A binder for this site on methylated-DNA--protein-cysteine methyltransferase, a DNA repair protein, has to cover a chemically mixed surface. Short helices and loops put small side chains, aromatic rings and charges of both signs close together, and any polar group buried there needs a partner to replace the water it loses.

The target sequence is: MAVTQYQERVYTLLRQIPSGKVSSYAALSKALDSSPRAVGGALRRNPFAPEVPCHRIICADGSIGGFKGEPQDAPSGVNQTEKLRLLESEGVLFDERGQLLDTTRWWSEFEV

The starting nanobody is: QVQLAESGGGLVQPGGSLRLSCSASGGDFEDYAMGWYRQAPGKQRELVASISEYPVEYTNYADSVKGRFTISRDNVEKRVYLEMNNLKPEDTAVYYCNAKLQIVEYWGQGTQVTVSS

This is the structural model for those sequences.
Amino acid sequence: MAVTQYQERVYTLLRQIPSGKVSSYAALSKALDSSPRAVGGALRRNPFAPEVPCHRIICADGSIGGFKGEPQDAPSGVNQTEKLRLLESEGVLFDERGQLLDTTRWWSEFEV
Amino acid sequence: QVQLAESGGGLVQPGGSLRLSCSASGGDFEDYAMGWYRQAPGKQRELVASISEYPVEYTNYADSVKGRFTISRDNVEKRVYLEMNNLKPEDTAVYYCNAKLQIVEYWGQGTQVTVSS
């Protein structure tokens, strides 16, 4: 599968987030010294999910965020449910409002 | 190190409208999820609305304000807004601006909104 050099940079950093941890769009963008919009695009277009773990990126306030091109408030809820399932299987839990329960799960250490 | 200042509160009649503004200084505003909370006398502070960081900017609303209130952000001016329409007496509270990045959290000093005849 062909991806851009920029997508490769993003996916390289995503692979650094361990199972059971999450990071934020802000932390990833800052680590890449990159446009936050471009980061969002690379996450939406990830052809290697869940092996390249874009599901481990959530919002800065701990809300779960979007997945696979759908925002967190998409009417269908299908991609949101899959993101939640993947994170739950890794021990990352959210409350009924979609907020991260365990703040020790935050990951911010990226090697560029 | 982020400082938040709310404005736009006041006295308004039921059914009226009000626009709250929050200015941010210090830090990288775009990195923060922003929110409005409110606290009425004798009650716990509750989330009113939140908007996640750029570029995602997902919004969340308390059920009691859905369809009446709108949160938005201006990343150039470093401001977050709460448009409040069809105000009700139960919306009377001190409204606080909030900025959150992972475990880091900042609060403004609050602005009073009073909805009364």

All structures and binding effects here are model predictions, and experiments might show something different. Residues are numbered sequentially along each chain, not by an antibody scheme. Each step makes one or more swaps in the parent, the best design up to that point.

The first step swaps the binder's Ser52, a CDR2 residue resting against the target's Cys59, to Thr. The model suggests that this leaves affinity higher than before, so Thr52 is carried forward. It still touches Cys59, while the binder's Pro55 gains the target's Tyr25 and Pro75, and its Tyr58 hydrogen-bonds to Glu70. The benefit may come from a resettling of the loop.

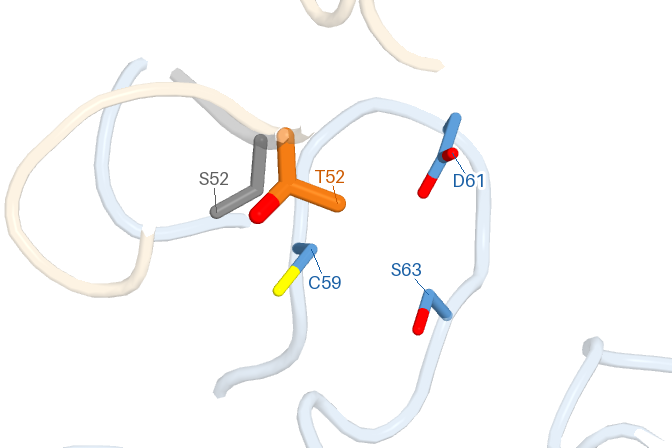
Ser52 to Thr near Cys59, Asp61 and Ser63, with the old side chain gray, the new one orange and target residues blue. The close-ups each come from a single predicted structure, whose polar contacts are dashed; the text follows the consensus of the predictions, so the two can differ.

Next door, Glu53 goes to Lys. The glutamate lies against the target's Cys59 and Ala60 and hydrogen-bonds to the Ala60 backbone. Grafting this swap onto the parent greatly loosens its predicted grip, and it is dropped. The model cannot place the variant reliably. Lysine reverses the charge and cannot accept hydrogen bonds, either of which could matter.

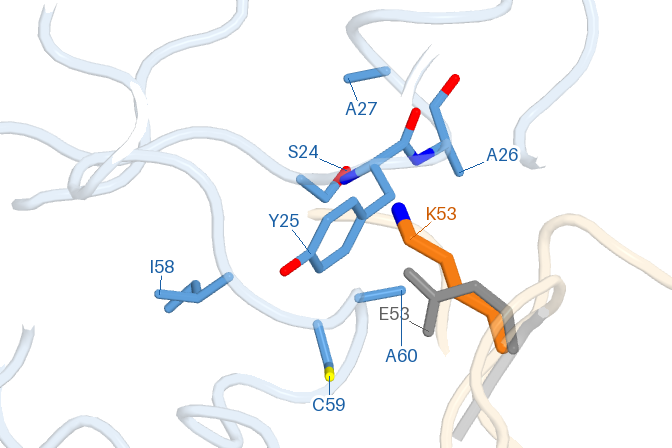
Glu53 to Lys, laid onto the parent's pose, near the target's Tyr25, Ala26, Cys59 and Ala60.

Three swaps then come together: Asp31 to Tyr, Glu57 to Ile and Ile103 to Asn. In CDR1, Asp31 touches the target's Ala26 and forms a salt bridge with Lys30. Glu57 in CDR2 has no lasting contact, and Ile103 in CDR3 only grazes the target's Thr103 and Trp106. Predicted affinity stands above the parent's, and all three are kept.

Tyr31 gives up the salt bridge but spreads across Ala26, Ser29, Lys30 and Pro36. Asn103 touches Trp106 and hydrogen-bonds to the backbone of the target's Thr103, while Ile57 makes no consistent contact. The broad ring and the new bond are both plausible contributors, but this step cannot separate them.

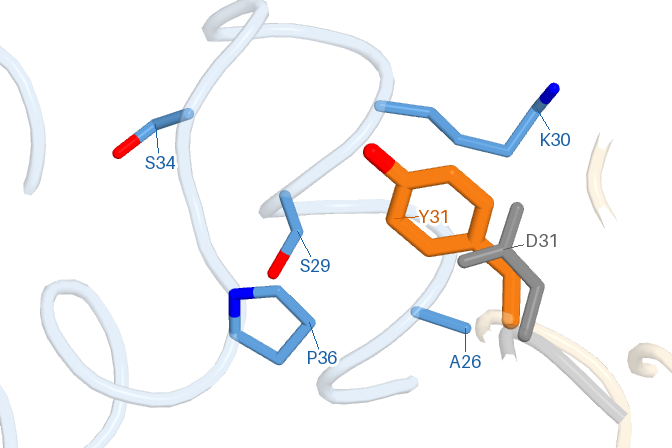
Asp31 to Tyr near the target's Ala26, Ser29, Lys30 and Pro36.

The next step combines Ser50 to Asn, Tyr58 to Asn and Leu101 to Phe. On the target, Ser50 brushes Asp61, Tyr58 covers Gly65, Gly66 and Glu70, and Leu101 touches Ala26 and Lys30. The model puts affinity far lower than before, and the parent stays. Asn50 bonds to Asp61, Asn58 bonds to Gln72, and Phe101 meets Ala26 and Ala27. The new hydrogen bonds apparently cannot repay lost packing, including the tyrosine's cover of the glycines, though no single swap can be blamed.

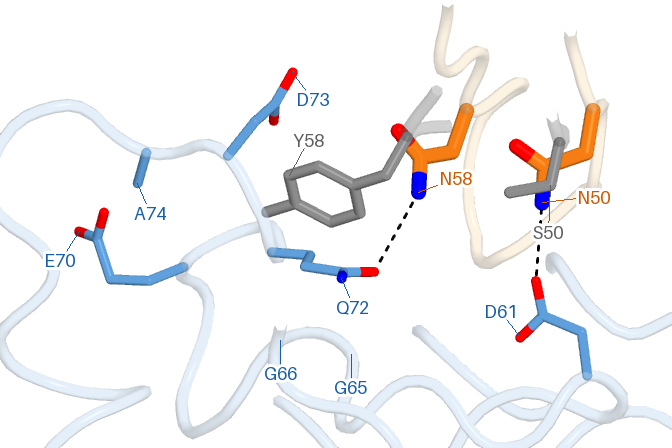
Tyr58 to Asn and Ser50 to Asn near the target's Asp61, Gly65, Gly66 and Gln72.

In CDR3, Gln102 goes to Tyr. The glutamine hydrogen-bonds to the target's Ser23 and Ser24 and to the backbones of Ser24 and Trp107. It also leans on Trp106 and pairs backbone to backbone with Ala60. The swap sharply weakens the modelled grip and is discarded. Tyrosine keeps the Trp106 and Ala60 contacts and finds the Ala27 backbone, but the other bonds vanish. An amide can donate and accept at once in a small space, which a bulky ring probably cannot imitate.

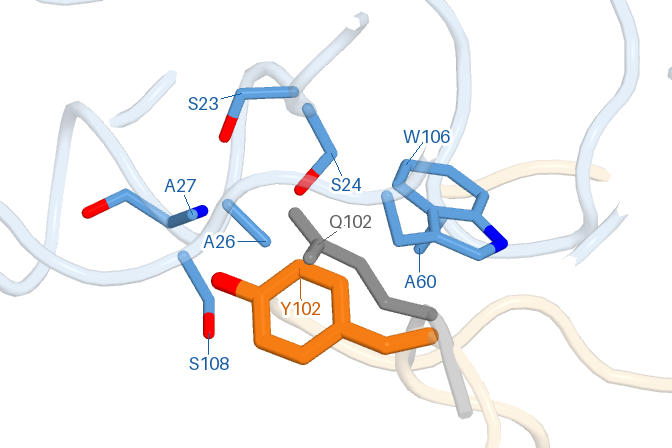
Gln102 to Tyr near the target's Ser23, Ser24, Ala27 and Trp106.

Leu101 to Phe, Gln102 to Leu and Asn103 to Thr now rewrite the CDR3 stretch that touches the target's Ala26 and Lys30, bonds to its serines and reaches Trp106. Computed affinity falls far below the parent's, so none is kept. No trustworthy pose emerges. Leucine's inability to make the glutamine's side-chain bonds is one suspect.

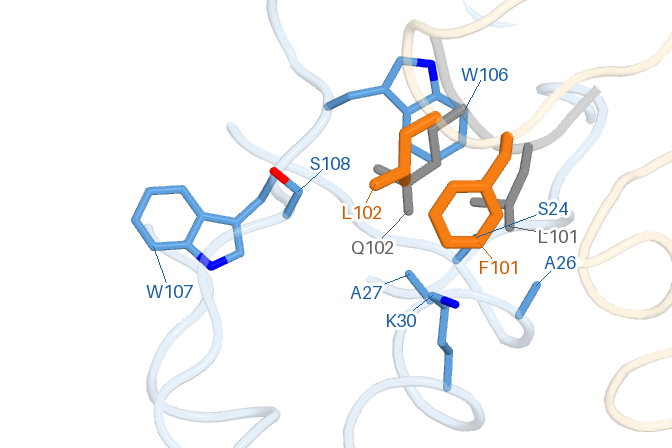
Gln102 to Leu and Leu101 to Phe near the target's Ser24, Ala26, Lys30 and Trp106.

Another step pairs Gln102 to Leu with Tyr58 to Ile and Lys100 to Ile. Besides the glutamine's network, this involves Tyr58's contact with the target's glycines and Glu70, and Lys100's with Asp61. The model suggests much lower affinity, and the parent is retained. The binder's position is again uncertain. Replacing three polar groups with hydrocarbon may leave their target partners unsatisfied.

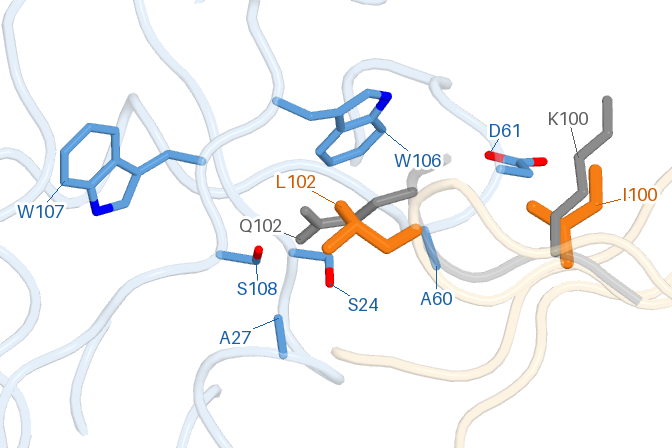
Gln102 to Leu and Lys100 to Ile near the target's Ser24, Asp61 and Trp106.

Back in CDR2, Thr52, which touches the target's Cys59, goes to Pro. This swap improves the predicted grip, and the variant becomes the parent. Pro52 keeps the Cys59 contact, and the gains appear next door: the binder's Glu53 now reaches Tyr25 and Pro36 and bonds to the Ala26 backbone. Its Pro55 lets go of Tyr25, Pro36 and Pro75. Proline restricts the backbone, and may hold the loop in a shape that seats the glutamate better.

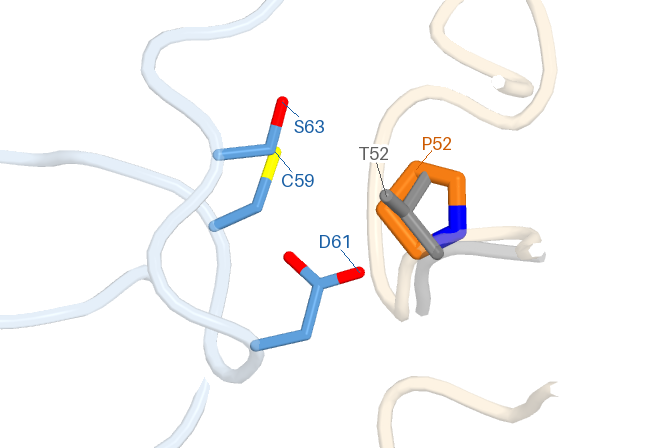
Thr52 to Pro near the target's Cys59, Asp61 and Ser63.

Tyr31 then goes to Asn. In this parent the tyrosine covers the target's Ala26, Ser29, Lys30 and Pro36 and bonds to the Ser34 backbone. Predicted affinity stands below the parent's, so tyrosine stays. Asn31 still touches Ala26, Lys30 and Pro36 and bonds to Ser29, but loses Ser34. Its shorter reach and smaller surface probably account for the difference.

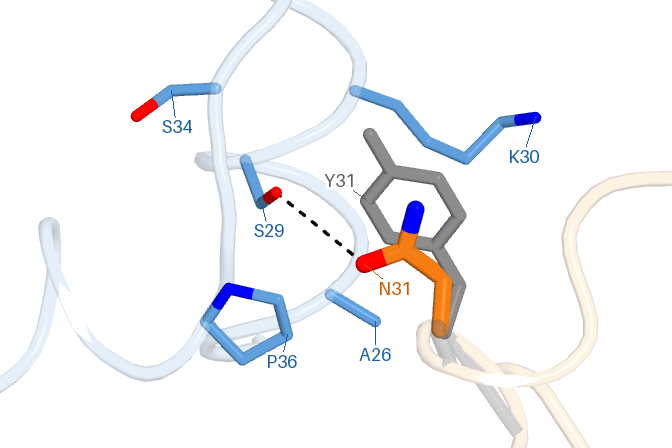
Tyr31 to Asn near the target's Ala26, Ser29, Ser34 and Pro36.

The following swap is Glu53 to Val. By now the glutamate bonds to the backbones of the target's Tyr25, Ala26 and Ala60, and also touches Pro36 and Cys59. The model leaves affinity far lower than before, and the swap is set aside. Valine retains only Pro36. Backbone NH groups are natural partners for a carboxylate, and a short hydrocarbon has nothing to offer them.

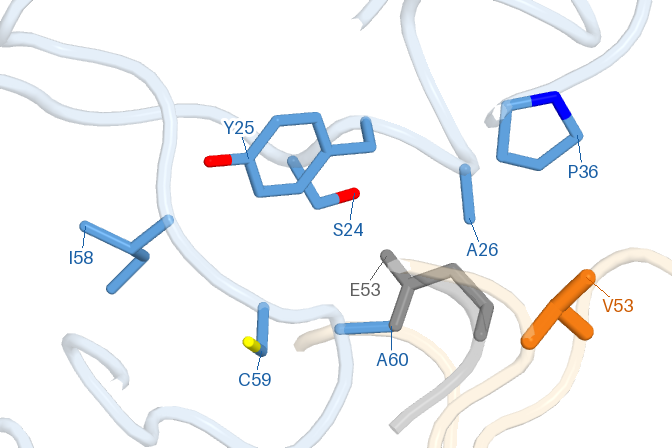
Glu53 to Val near the target's Tyr25, Ala26, Pro36 and Ala60.

Pro52, against the target's Cys59, goes to Glu. Grafting this onto the parent loosens the modelled grip considerably, so proline remains. Glu52 touches Cys59 and bonds to the Ala60 backbone, but sits near the like-charged Asp61. The binder's Glu53 also loses its contact with Tyr25 and its bond to Ala26. Repulsion and a less well-set loop could both contribute.

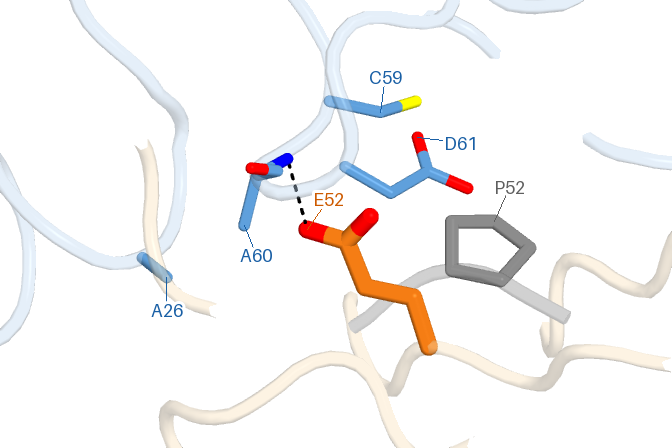
Pro52 to Glu near the target's Cys59, Ala60 and Asp61.

Next come Tyr31 to Asp, Pro52 to Arg and Tyr58 to Asp, at positions that contact the target's Ala26 to Pro36 region, Cys59 and the glycine pair, respectively. Computed affinity stands far below the parent's, and all three are dropped. Asp31 forms a salt bridge with Lys30 and Arg52 forms one with Asp61, yet the binder shifts, Asp58 finds no stable partner, and Glu53 loses Tyr25 and Ala26. Charge pairing seems a poor substitute for fit here.

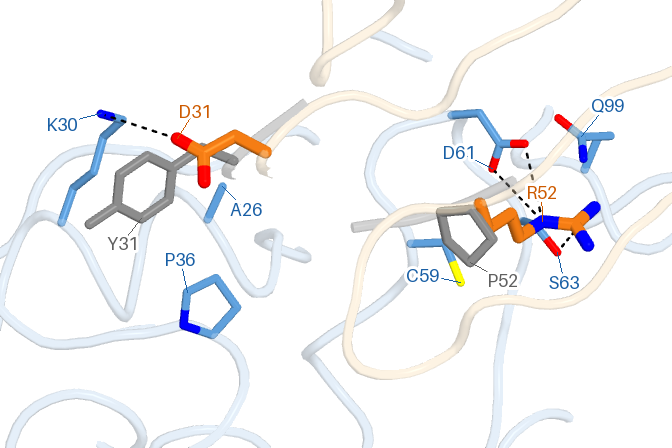
Tyr31 to Asp and Pro52 to Arg near the target's Lys30, Cys59 and Asp61.

Glu30 to Gly is then tried with Leu101 to Phe and Gln102 to Leu. Glu30 in CDR1 skims the target's Ser34, Ser35 and Pro36, Leu101 touches Ala26, and Gln102 holds its usual network. The model suggests a steep drop in affinity, and the parent is unchanged. Gly30 just grazes Pro36, and Phe101 meets Ala26 and Ala27. Leu102 keeps Trp106 and the backbone pairing with Ala60 but no other hydrogen bonds, a likely cost that is not isolated here.

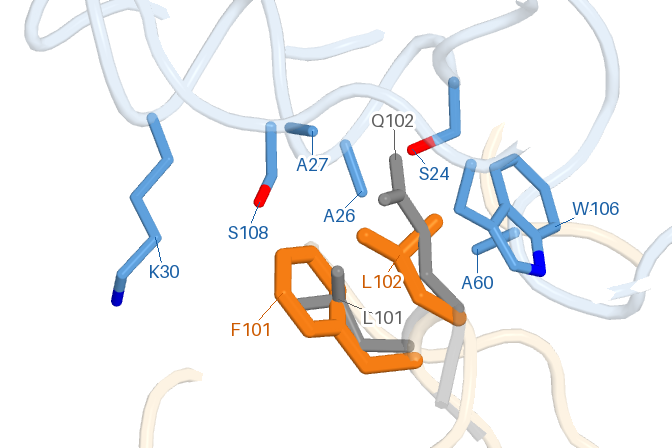
Gln102 to Leu and Leu101 to Phe near the target's Ser24, Ala27, Ala60 and Trp106.

Glu53, bonded to the target's backbone at Tyr25, Ala26 and Ala60, now goes to Tyr. The predicted grip is much looser, and the glutamate stays. Like valine, tyrosine touches only Pro36, and the binder's Pro52 loses Cys59. With positive, small hydrophobic and aromatic replacements all faring badly, the carboxylate itself appears to matter.

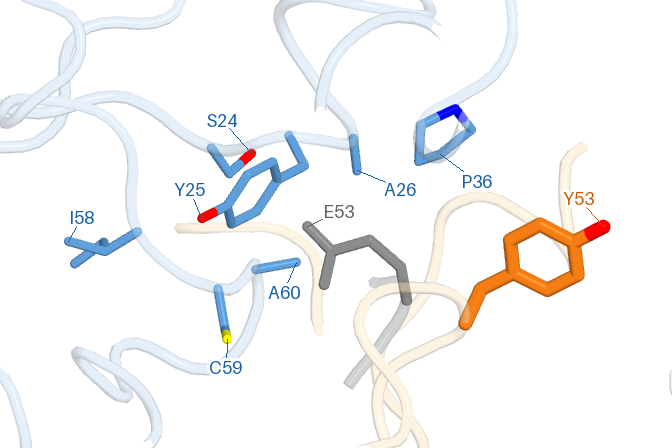
Glu53 to Tyr near the target's Tyr25, Ala26, Pro36 and Ala60.

A further step joins Tyr31 to Asp, Gln102 to Leu and Asn103 to Gly. The tyrosine covers the target's Ala26 and Pro36, the glutamine bonds around Ser24, and the asparagine now only brushes Thr103 and Trp106. Modelled affinity lies far below the parent's, so the set is discarded. The model settles on no dependable pose, perhaps because CDR1 and CDR3 lose anchors together.

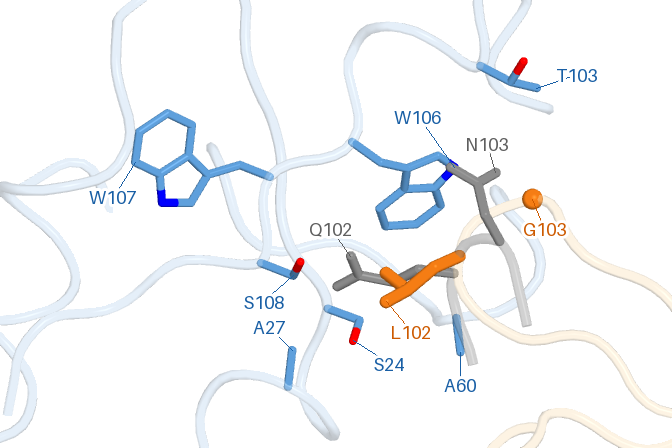
Gln102 to Leu and Asn103 to Gly near the target's Ser24, Thr103 and Trp106.

Tyr31 to Glu changes only the ring that spans the target's Ala26, Ser29, Lys30 and Pro36 and bonds to Ser34. The model suggests affinity far lower than before, and tyrosine is kept. Glu31 makes only glancing contact with Ala26, Lys30 and Ala60, with no salt bridge. Despite its lysine, this patch seems to value coverage over negative charge.

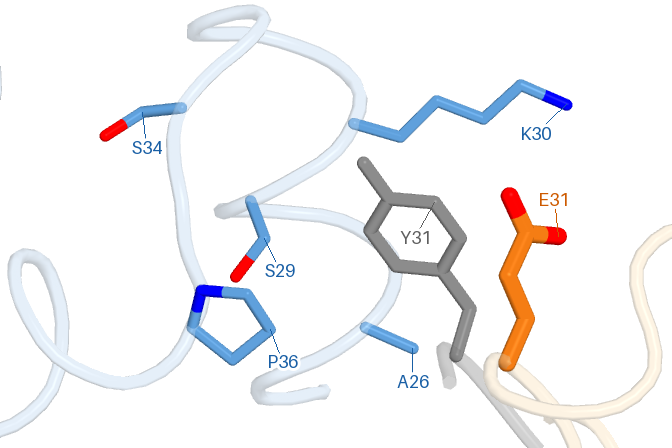
Tyr31 to Glu near the target's Ala26, Lys30, Ser34 and Pro36.

Pro52, beside the target's Cys59, goes to Val. This swap greatly loosens the predicted grip and is not adopted. Val52 touches Asp61 instead, and the binder's Tyr31 loses Ser34 and Pro36. Valine is close to proline in size, so proline's advantage probably lies in backbone shape.

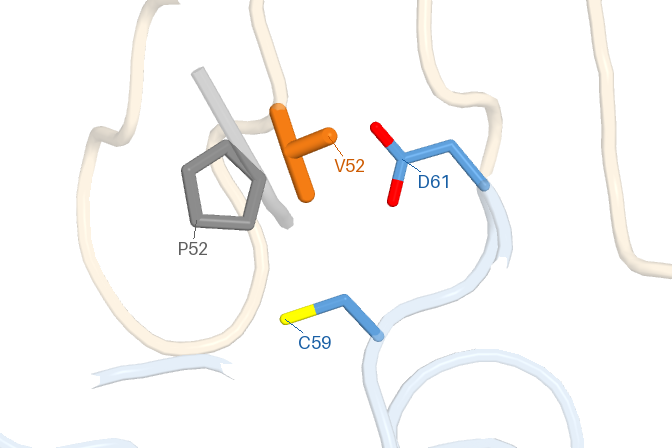
Pro52 to Val near the target's Cys59 and Asp61.

The best design overall carries Asp31 to Tyr, Ser52 to Pro (by way of Thr), Glu57 to Ile and Ile103 to Asn. It is predicted to bind far better than the start, with a confidently modelled interface.

Its sequence is: QVQLAESGGGLVQPGGSLRLSCSASGGDFEYYAMGWYRQAPGKQRELVASIPEYPVIYTNYADSVKGRFTISRDNVEKRVYLEMNNLKPEDTAVYYCNAKLQNVEYWGQGTQVTVSS

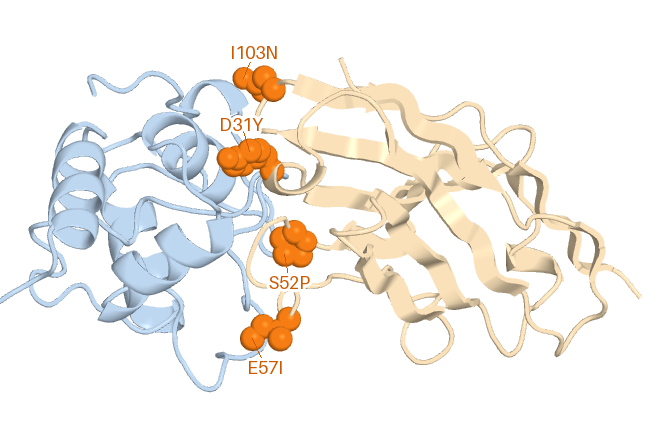
The final complex, with the target pale blue, the binder pale orange and side chains that differ from the start as orange spheres.

The predictions favor a binder with two polar anchors: a carboxylate at position 53 for the target's backbone at Tyr25, Ala26 and Ala60, and a glutamine at 102 for Ser23, Ser24 and Trp107. They also favor proline at 52 to shape CDR2, and tyrosine at 31 to cover Ala26 through Pro36 and reach Ser34.

Supporting contacts come from the binder's Tyr54 against Tyr25, Pro36, Arg37, Gly40 and Arg44, Tyr58 over the glycines, Ala33 and Lys100 by Asp61, and Leu101 on Ala26. None of these was changed alone, nor were Ile57 and Asn103, so their individual worth is uncertain. The predictions argue against hydrophobic or aromatic replacements for either anchor, lysine at 53, glutamate or valine at 52, and trading the ring at 31 for a smaller polar or acidic side chain.